Researcher: The target is a bacterial ABC transporter domain-containing protein: MGLLLEGPAFLADRSGRDNLRLLASIKGLANEDDCLAALRDVGLDPDDRRPYRKYSLGMKQRLGIAGALFERPSLLLLDEPTNALDADGVEMLKRLVRREQRRGATIVLACHAADILRELSHEVYHIAEGRIDGHEELRQP

The starting binder is an antibody Fv, numbered sequentially along each chain: VH: QVQLQQSGAELVKPGASVKLSCKASGYPFTIYSMQWVKQRPGQGLEWIGEIYPIVDDTNYNQKFKGKATLTVDTSSSTAYMQLSSLTSEDSAVYYCANGNAGFNYWGQGTTLTVSS VL: DVVMTQTPLSLPVSLGDQASISCRSSQSIQESNGFSLLHWYLQKPGQSPKLLIYKVSNRASGVPDRFSGSGSGTDFTLKISRVEAEDLGVYFCSQITEESTTFGGGTKLEIK

Structure prediction before any mutation:
């Protein structure tokens, strides 16, 4: 599962690249080239040595998107993914969402309204858990 | 079980427009893009374009820009393709298709005949 | 645009023969996430196409193991180890990238 949630999820004193390397080392699902490609995909410079705490809100959001995608998960939950993005960033996000759907990922885009998130997630949650108990449908509240 | 049910055959005159439909059922509508494919009799498959309901975005084969317009109505889980300024070259079977990695699911096809 | 070239255009076989169909792209179809979205379809007369192989080598649900896909770069192959009567029809490869989807011209698998 790849997650983009509100708030920082990265080490403040490490660069974006070093943060992705650390995440990759935990699961072993991505290599160095995957980290570099993900940074370029979100429009961040892989050689930028600035620590995460120096990133603008837009740069932090772009790194969050990269971190959600770069391990090629089968399920993506992206909470308010356009937050802090300018028009070019929104277009980048749409392009990446299309790419991930093409490769077969299931994507949930959460928006501000909790009702919309709940409605969408009962179907997606059932699909994502299909390998555990995947023939039972979630009940709606 | 995913199903794509396309609208019935159309007989139209040159210069007219037509709107074909593809009603989806059995899955949450936004988890797949919707693809449109043209096949003239005895010929191969030609991709027209795609619509991604999840981000409300379309992508067209350059050959079909200005010819085809793709839309969706999420409330009815229905995709539409409008073809404009019809000529005999537009006579074909048109498919909608979708799926998880590749086109797992195809509609039955809609035959369009453009005849004077 | 990426051009997909299939060979042969017609492949006459006897039942039980091995069949091999080639699909070549005019350029690399690998996207930045590392995937090559190369798929194979079978269309029988009067029917919609059916997905056989996705992402180069993965069989779709219900597809017999006599079908296999392989390839890398620009060269891809579909093999049928022992052709059965239900395998006859037209085979298409396809590629999907950010820019477009393109089909090969088709290969008709038919009885000699």

What is the site like?

Modeller: The target offers a basic helix bearing Lys94, Arg95, Arg98, Arg99, Arg102 and Arg103, with a hydrophobic patch at Val97, Ile107 and Leu109. All structures and binding effects here are computed predictions, not measurements.

Researcher: What happens with heavy-chain I31L plus light-chain S32T and I96L?

Modeller: They are expected to reduce affinity relative to the parent, meaning the best design so far. Heavy-chain Leu31 adds packing against target Val108, but light-chain position 32 loses its hydrogen bond to target Arg99. The binder shifts, heavy-chain Thr30 and Ile54 lose contacts, and target Arg102 trades its salt bridge with light-chain Glu31 for one with heavy-chain Glu50.

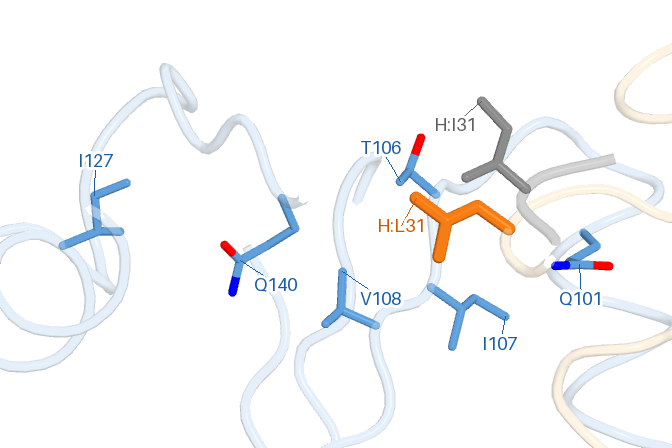
Heavy-chain I31L is shown with the old side chain gray, the new one orange, and target residues including Gln101 and Val108 blue. Here and below, any dashes link polar atoms that lie close in one sampled model; a bond that most other predictions lack is treated as absent in the text.

Researcher: And light-chain L37W?

Modeller: The calculation strongly disfavors it. Light-chain Leu37 rests against target Arg102, and with tryptophan no reliable binding arrangement emerges. The double ring is probably too bulky there.

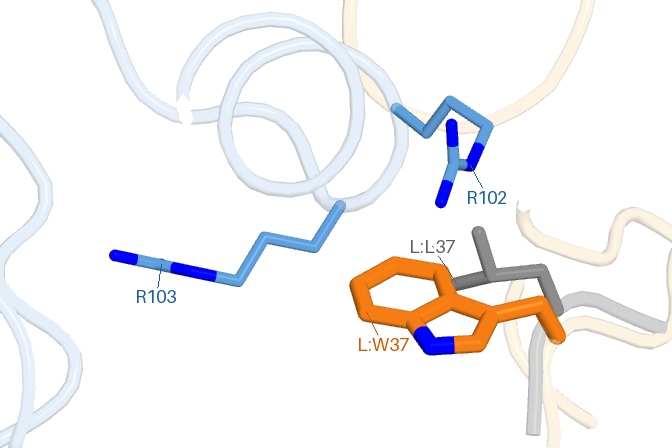
Light-chain L37W is overlaid on the parent's pose beside target Arg102 and Arg103.

Researcher: What about heavy-chain Y32H and N100P with light-chain S32G and I96V?

Modeller: That variant is expected to be a weaker binder. In the parent, heavy-chain Asn100 touches target Gly104, while light-chain Ser32 and Ile96 meet target Arg99 and Arg102. Glycine removes a hydrogen-bonding hydroxyl and proline constrains the backbone, but the variant's placement is too uncertain to blame either.

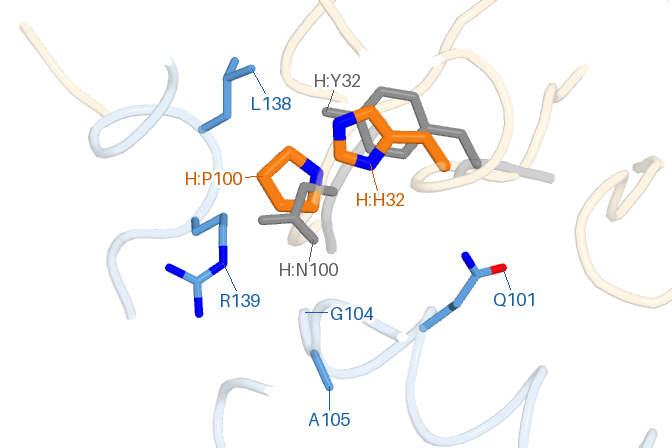
Heavy-chain N100P and Y32H appear with target Gln101, Gly104 and Ala105.

Researcher: How do heavy-chain I31M, Y32I and D57E fare with light-chain E31D?

Modeller: A large reduction in affinity is expected. The parent has salt bridges from heavy-chain Asp57 to target Arg98 and from light-chain Glu31 to target Arg102. Both acids keep their charge but change their reach. Without a dependable pose, the cause stays unresolved.

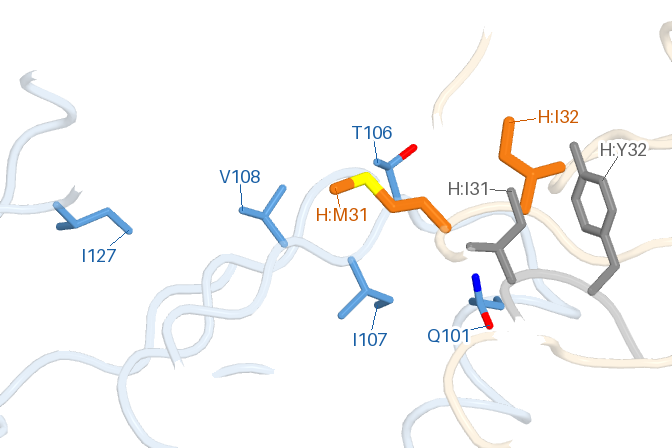
Heavy-chain I31M and Y32I are drawn near target Gln101, Thr106 and Val108.

Researcher: What does heavy-chain Y52Q do alone?

Modeller: It is expected to reduce affinity sharply. The tyrosine, in the second heavy-chain binding loop, lies against target Arg98 and Gln101. Glutamine gives no convincing pose, suggesting that a flexible amide cannot replace the ring's flat surface.

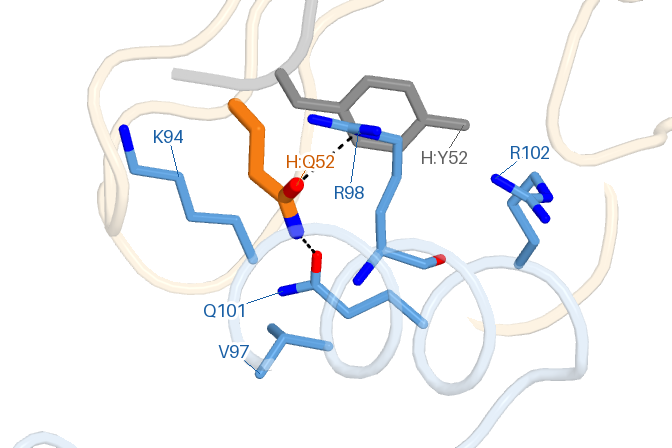
Heavy-chain Y52Q is shown with target Arg98, Gln101 and Arg102.

Researcher: Take heavy-chain P28H, T30W and A101S with light-chain N33Y.

Modeller: This set is strongly disfavored by the calculation. Originally, heavy-chain Pro28 touches target Ile127, heavy-chain Thr30 makes a backbone hydrogen bond to target Gln101, and light-chain Asn33 meets target Arg99. Every replacement is larger, so crowding is plausible, but the new contacts cannot be trusted and no substitution is isolated.

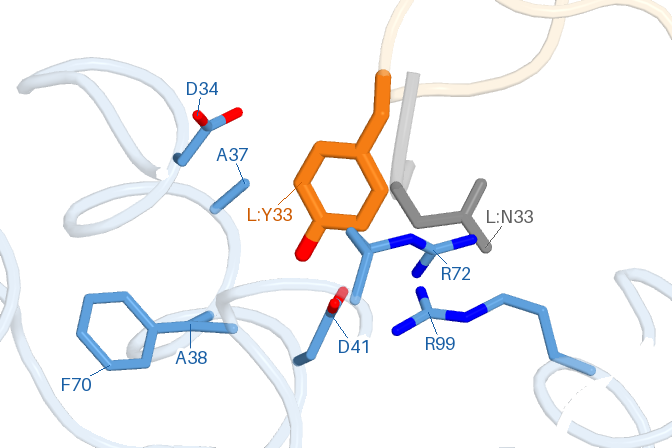
Light-chain N33Y appears among target Asp34, Asp41, Phe70, Arg72 and Arg99.

Researcher: And heavy-chain Y52G?

Modeller: A much weaker binder is expected. Glycine removes the side chain that covers target Arg98 and Gln101, and the binder finds no settled position. As with glutamine, losing the ring seems to be the problem.

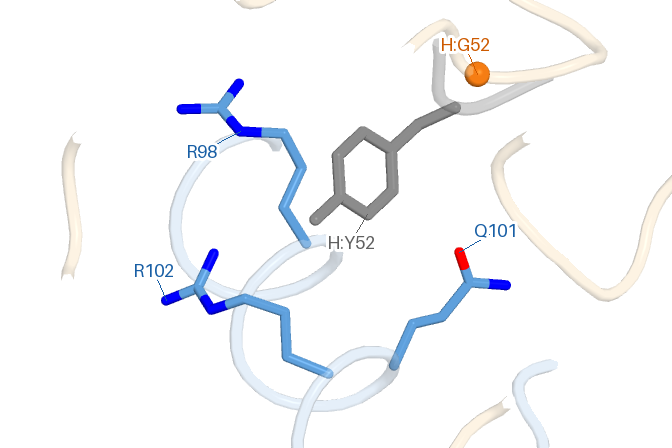
Heavy-chain Y52G is laid onto the parent's pose with target Arg98, Gln101 and Arg102.

Researcher: What comes of heavy-chain I31L and G99Y with light-chain L38P and E98D?

Modeller: They are expected to reduce affinity greatly. The pose becomes unreliable, leaving only inference. Shortening light-chain Glu98 may strain its salt bridge to target Arg95. Heavy-chain Gly99 and light-chain Leu38 have no lasting target contact, but tyrosine and proline there could distort the loops.

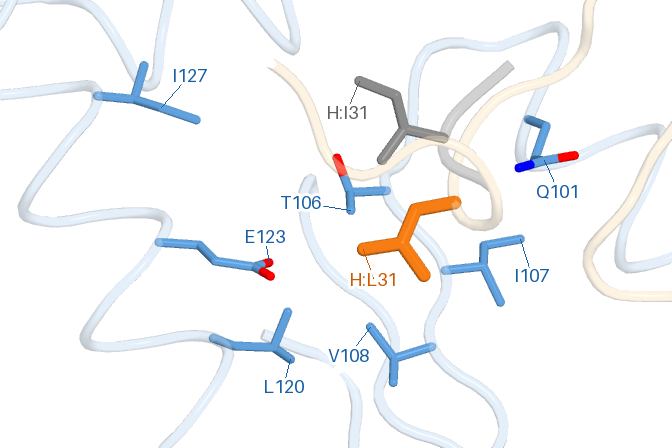
Heavy-chain I31L is drawn with target Gln101, Thr106, Val108 and Ile127.

Researcher: How about heavy-chain V55T?

Modeller: The calculation disfavors it heavily. The valine nestles against target Lys94 and Val97, whereas threonine yields no credible pose. Their shapes are similar, so the likely cost is putting a hydroxyl against nonpolar atoms.

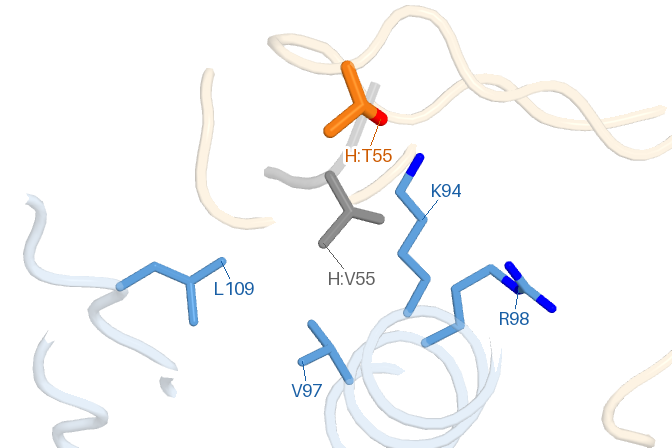
Heavy-chain V55T is superimposed on the parent's pose near target Lys94, Val97 and Leu109.

Researcher: And light-chain F35L?

Modeller: It is expected to enhance affinity, and this variant becomes the parent. Phenylalanine contacts target Arg72 and Arg103, while leucine keeps only Arg103. The binder shifts, and light-chain Glu31 gains a salt bridge to target Arg103, which may outweigh the lost hydrogen bond between light-chain Ser32 and target Arg99.

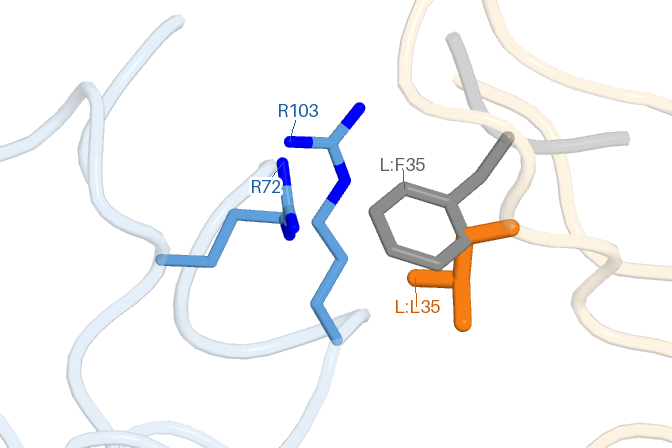
Light-chain F35L is shown beside target Arg72 and Arg103.

Researcher: What about heavy-chain Y52F and D57E with light-chain Y54R and I96V?

Modeller: The calculation favors them, and all four carry forward. Heavy-chain Phe52 keeps the ring's packing and extends it to target Arg102, which also pairs with heavy-chain Glu50 as the pose adjusts. The longer heavy-chain Glu57 bridges target Lys94 as well as Arg98, though it remains near the like-charged Glu91. Light-chain Val96 still touches target Arg102, and light-chain Arg54 makes no stable contact. Better charge pairing may explain the combined gain.

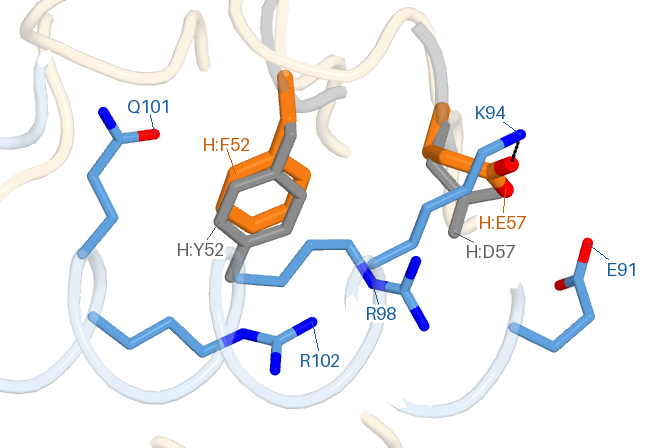
Heavy-chain D57E and Y52F appear with target Glu91, Lys94, Arg98 and Arg102.

Researcher: What if heavy-chain E57D reverses one of those?

Modeller: Expected affinity is essentially unchanged, so the parent keeps glutamate. Aspartate holds the salt bridge to target Arg98 and touches Lys94 without bridging it. Elsewhere, heavy-chain Pro28 gains contacts while heavy-chain Ile54 and Asn100 lose some. The extra bridge therefore seems dispensable.

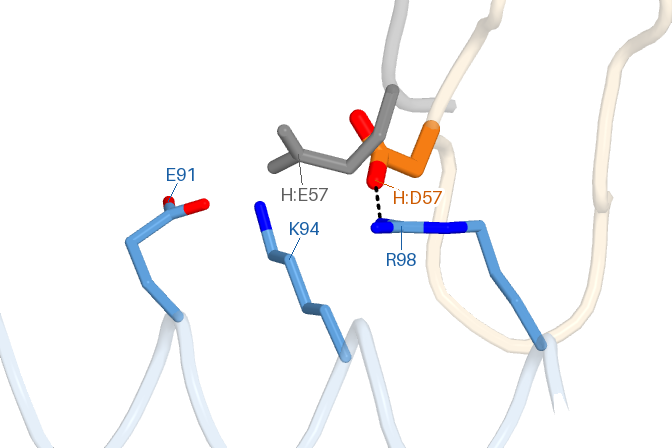
Heavy-chain E57D is drawn with target Glu91, Lys94 and Arg98.

Researcher: Consider heavy-chain E50I and I54L with light-chain E31W and L37Y.

Modeller: That is expected to be a far weaker binder. It removes the acids paired with target Arg102 and Arg103, reshapes heavy-chain Ile54 on the hydrophobic patch, and enlarges light-chain Leu37. Any of these might contribute, and no trustworthy pose separates them.

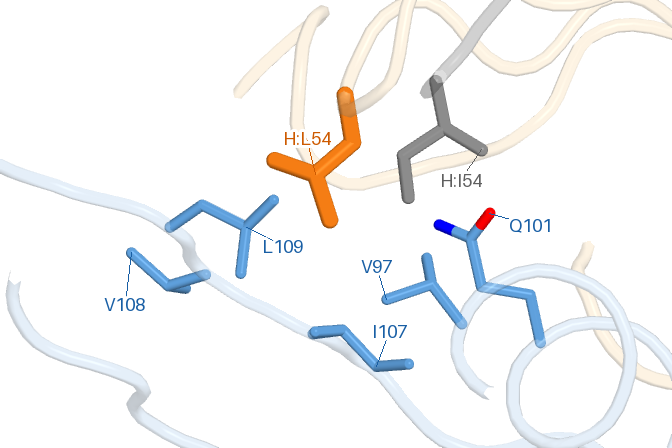
Heavy-chain I54L is shown against target Val97, Ile107 and Leu109.

Researcher: And heavy-chain F52Y, E57D and A101G with light-chain L35F?

Modeller: This trial is strongly disfavored by the calculation. In a shifted pose, light-chain Phe35 only grazes target Arg72, losing leucine's packing on Arg103, and heavy-chain Asp57 no longer bridges target Lys94. Yet heavy-chain Tyr52 and Gly101 add hydrogen bonds to target Arg102 and Gln101, respectively. The contacts do not explain so large a drop.

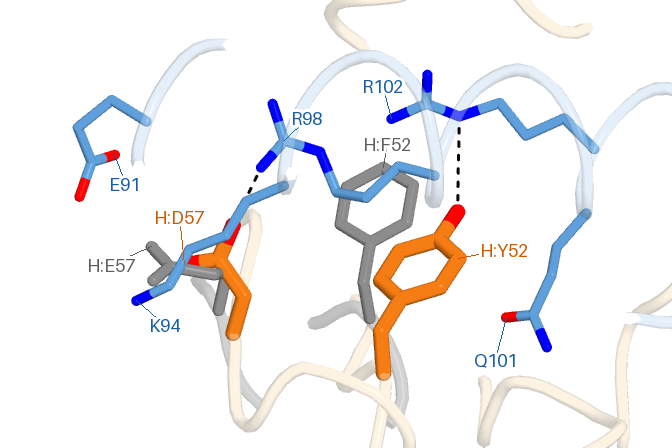
Heavy-chain F52Y and E57D appear beside target Lys94, Arg98, Gln101 and Arg102.

Researcher: What follows from heavy-chain F52Y and N100Q with light-chain T97I and E98I?

Modeller: Affinity is expected to be greatly reduced. In the parent, heavy-chain Asn100 hydrogen-bonds to the target backbone at Gln101 and Ala105, and light-chain Glu98 lies against target Arg95. Glutamine may overreach, and isoleucine removes a complementary charge, but the variant cannot be placed with confidence.

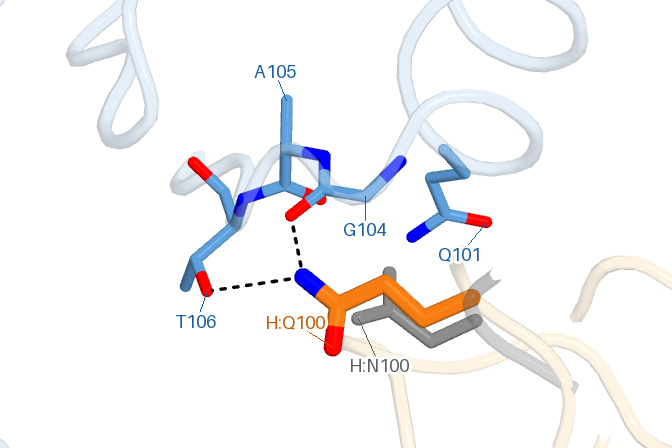
Heavy-chain N100Q is drawn near target Gln101, Gly104 and Ala105.

Researcher: How does heavy-chain N104S fare with light-chain N33Y and L35Y?

Modeller: The result is expected to be a stronger binder and becomes the parent. Light-chain Asn33 merely brushes target Arg103, whereas tyrosine packs against target Asp34, Ala37, Phe70, Arg72 and Arg99, and hydrogen-bonds to Asp41 and the Ala38 backbone. Light-chain Tyr35 adds target Arg72 to its Arg103 contact, while heavy-chain Ser104 has no persistent contact. The pose shifts and light-chain Glu31 loses its salt bridge, but the new packing plausibly compensates. N33Y also appears in an earlier disfavored set, so its company matters.

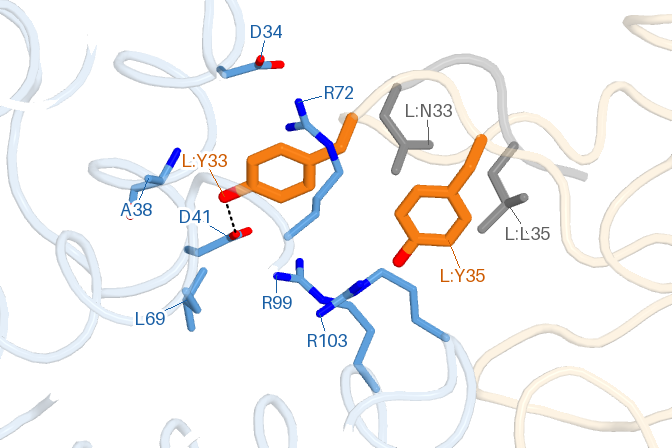
Light-chain N33Y and L35Y are shown with target Ala38, Asp41, Arg72, Arg99 and Arg103.

Researcher: Which design is best overall?

Modeller: That one, which is expected to be a much stronger binder than the start. It carries heavy-chain Y52F, D57E and N104S with light-chain N33Y, F35Y, Y54R and I96V: VH: QVQLQQSGAELVKPGASVKLSCKASGYPFTIYSMQWVKQRPGQGLEWIGEIFPIVDETNYNQKFKGKATLTVDTSSSTAYMQLSSLTSEDSAVYYCANGNAGFSYWGQGTTLTVSS VL: DVVMTQTPLSLPVSLGDQASISCRSSQSIQESYGYSLLHWYLQKPGQSPKLLIRKVSNRASGVPDRFSGSGSGTDFTLKISRVEAEDLGVYFCSQVTEESTTFGGGTKLEIK

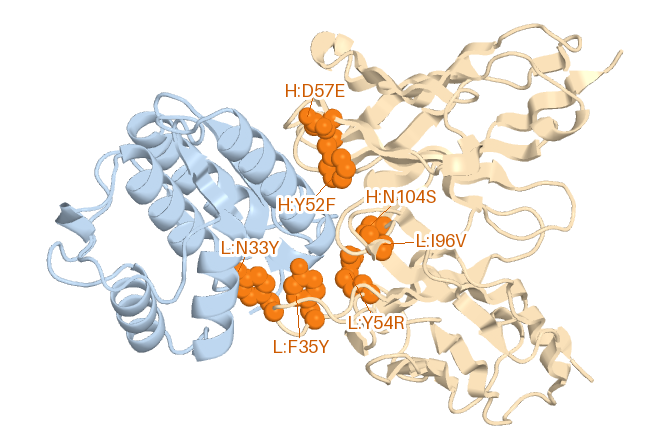
The whole final complex shows the target pale blue, the binder pale orange, and side chains that differ from the start as orange spheres.

Researcher: So what does this target want from a binder?

Modeller: The predictions favor an aromatic ring at heavy-chain 52 against target Arg98 and Gln101, and nonpolar valine at heavy-chain 55. Single substitutions support both. Between them, heavy-chain Ile54 covers the hydrophobic patch.

Acids at heavy-chain 50 and 57 and light-chain 98 complement the basic helix, with either aspartate or glutamate serving at 57. Compact aliphatic side chains at light-chain 37 and 96 meet target Arg102, and heavy-chain Asn100 sits against the loop after the helix. Tyrosines at light-chain 33 and 35 broaden the interface, though they are favored only as part of a set.

The predictions argue against removing the ring at heavy-chain 52, putting polar threonine at heavy-chain 55, or placing bulky tryptophan at light-chain 37.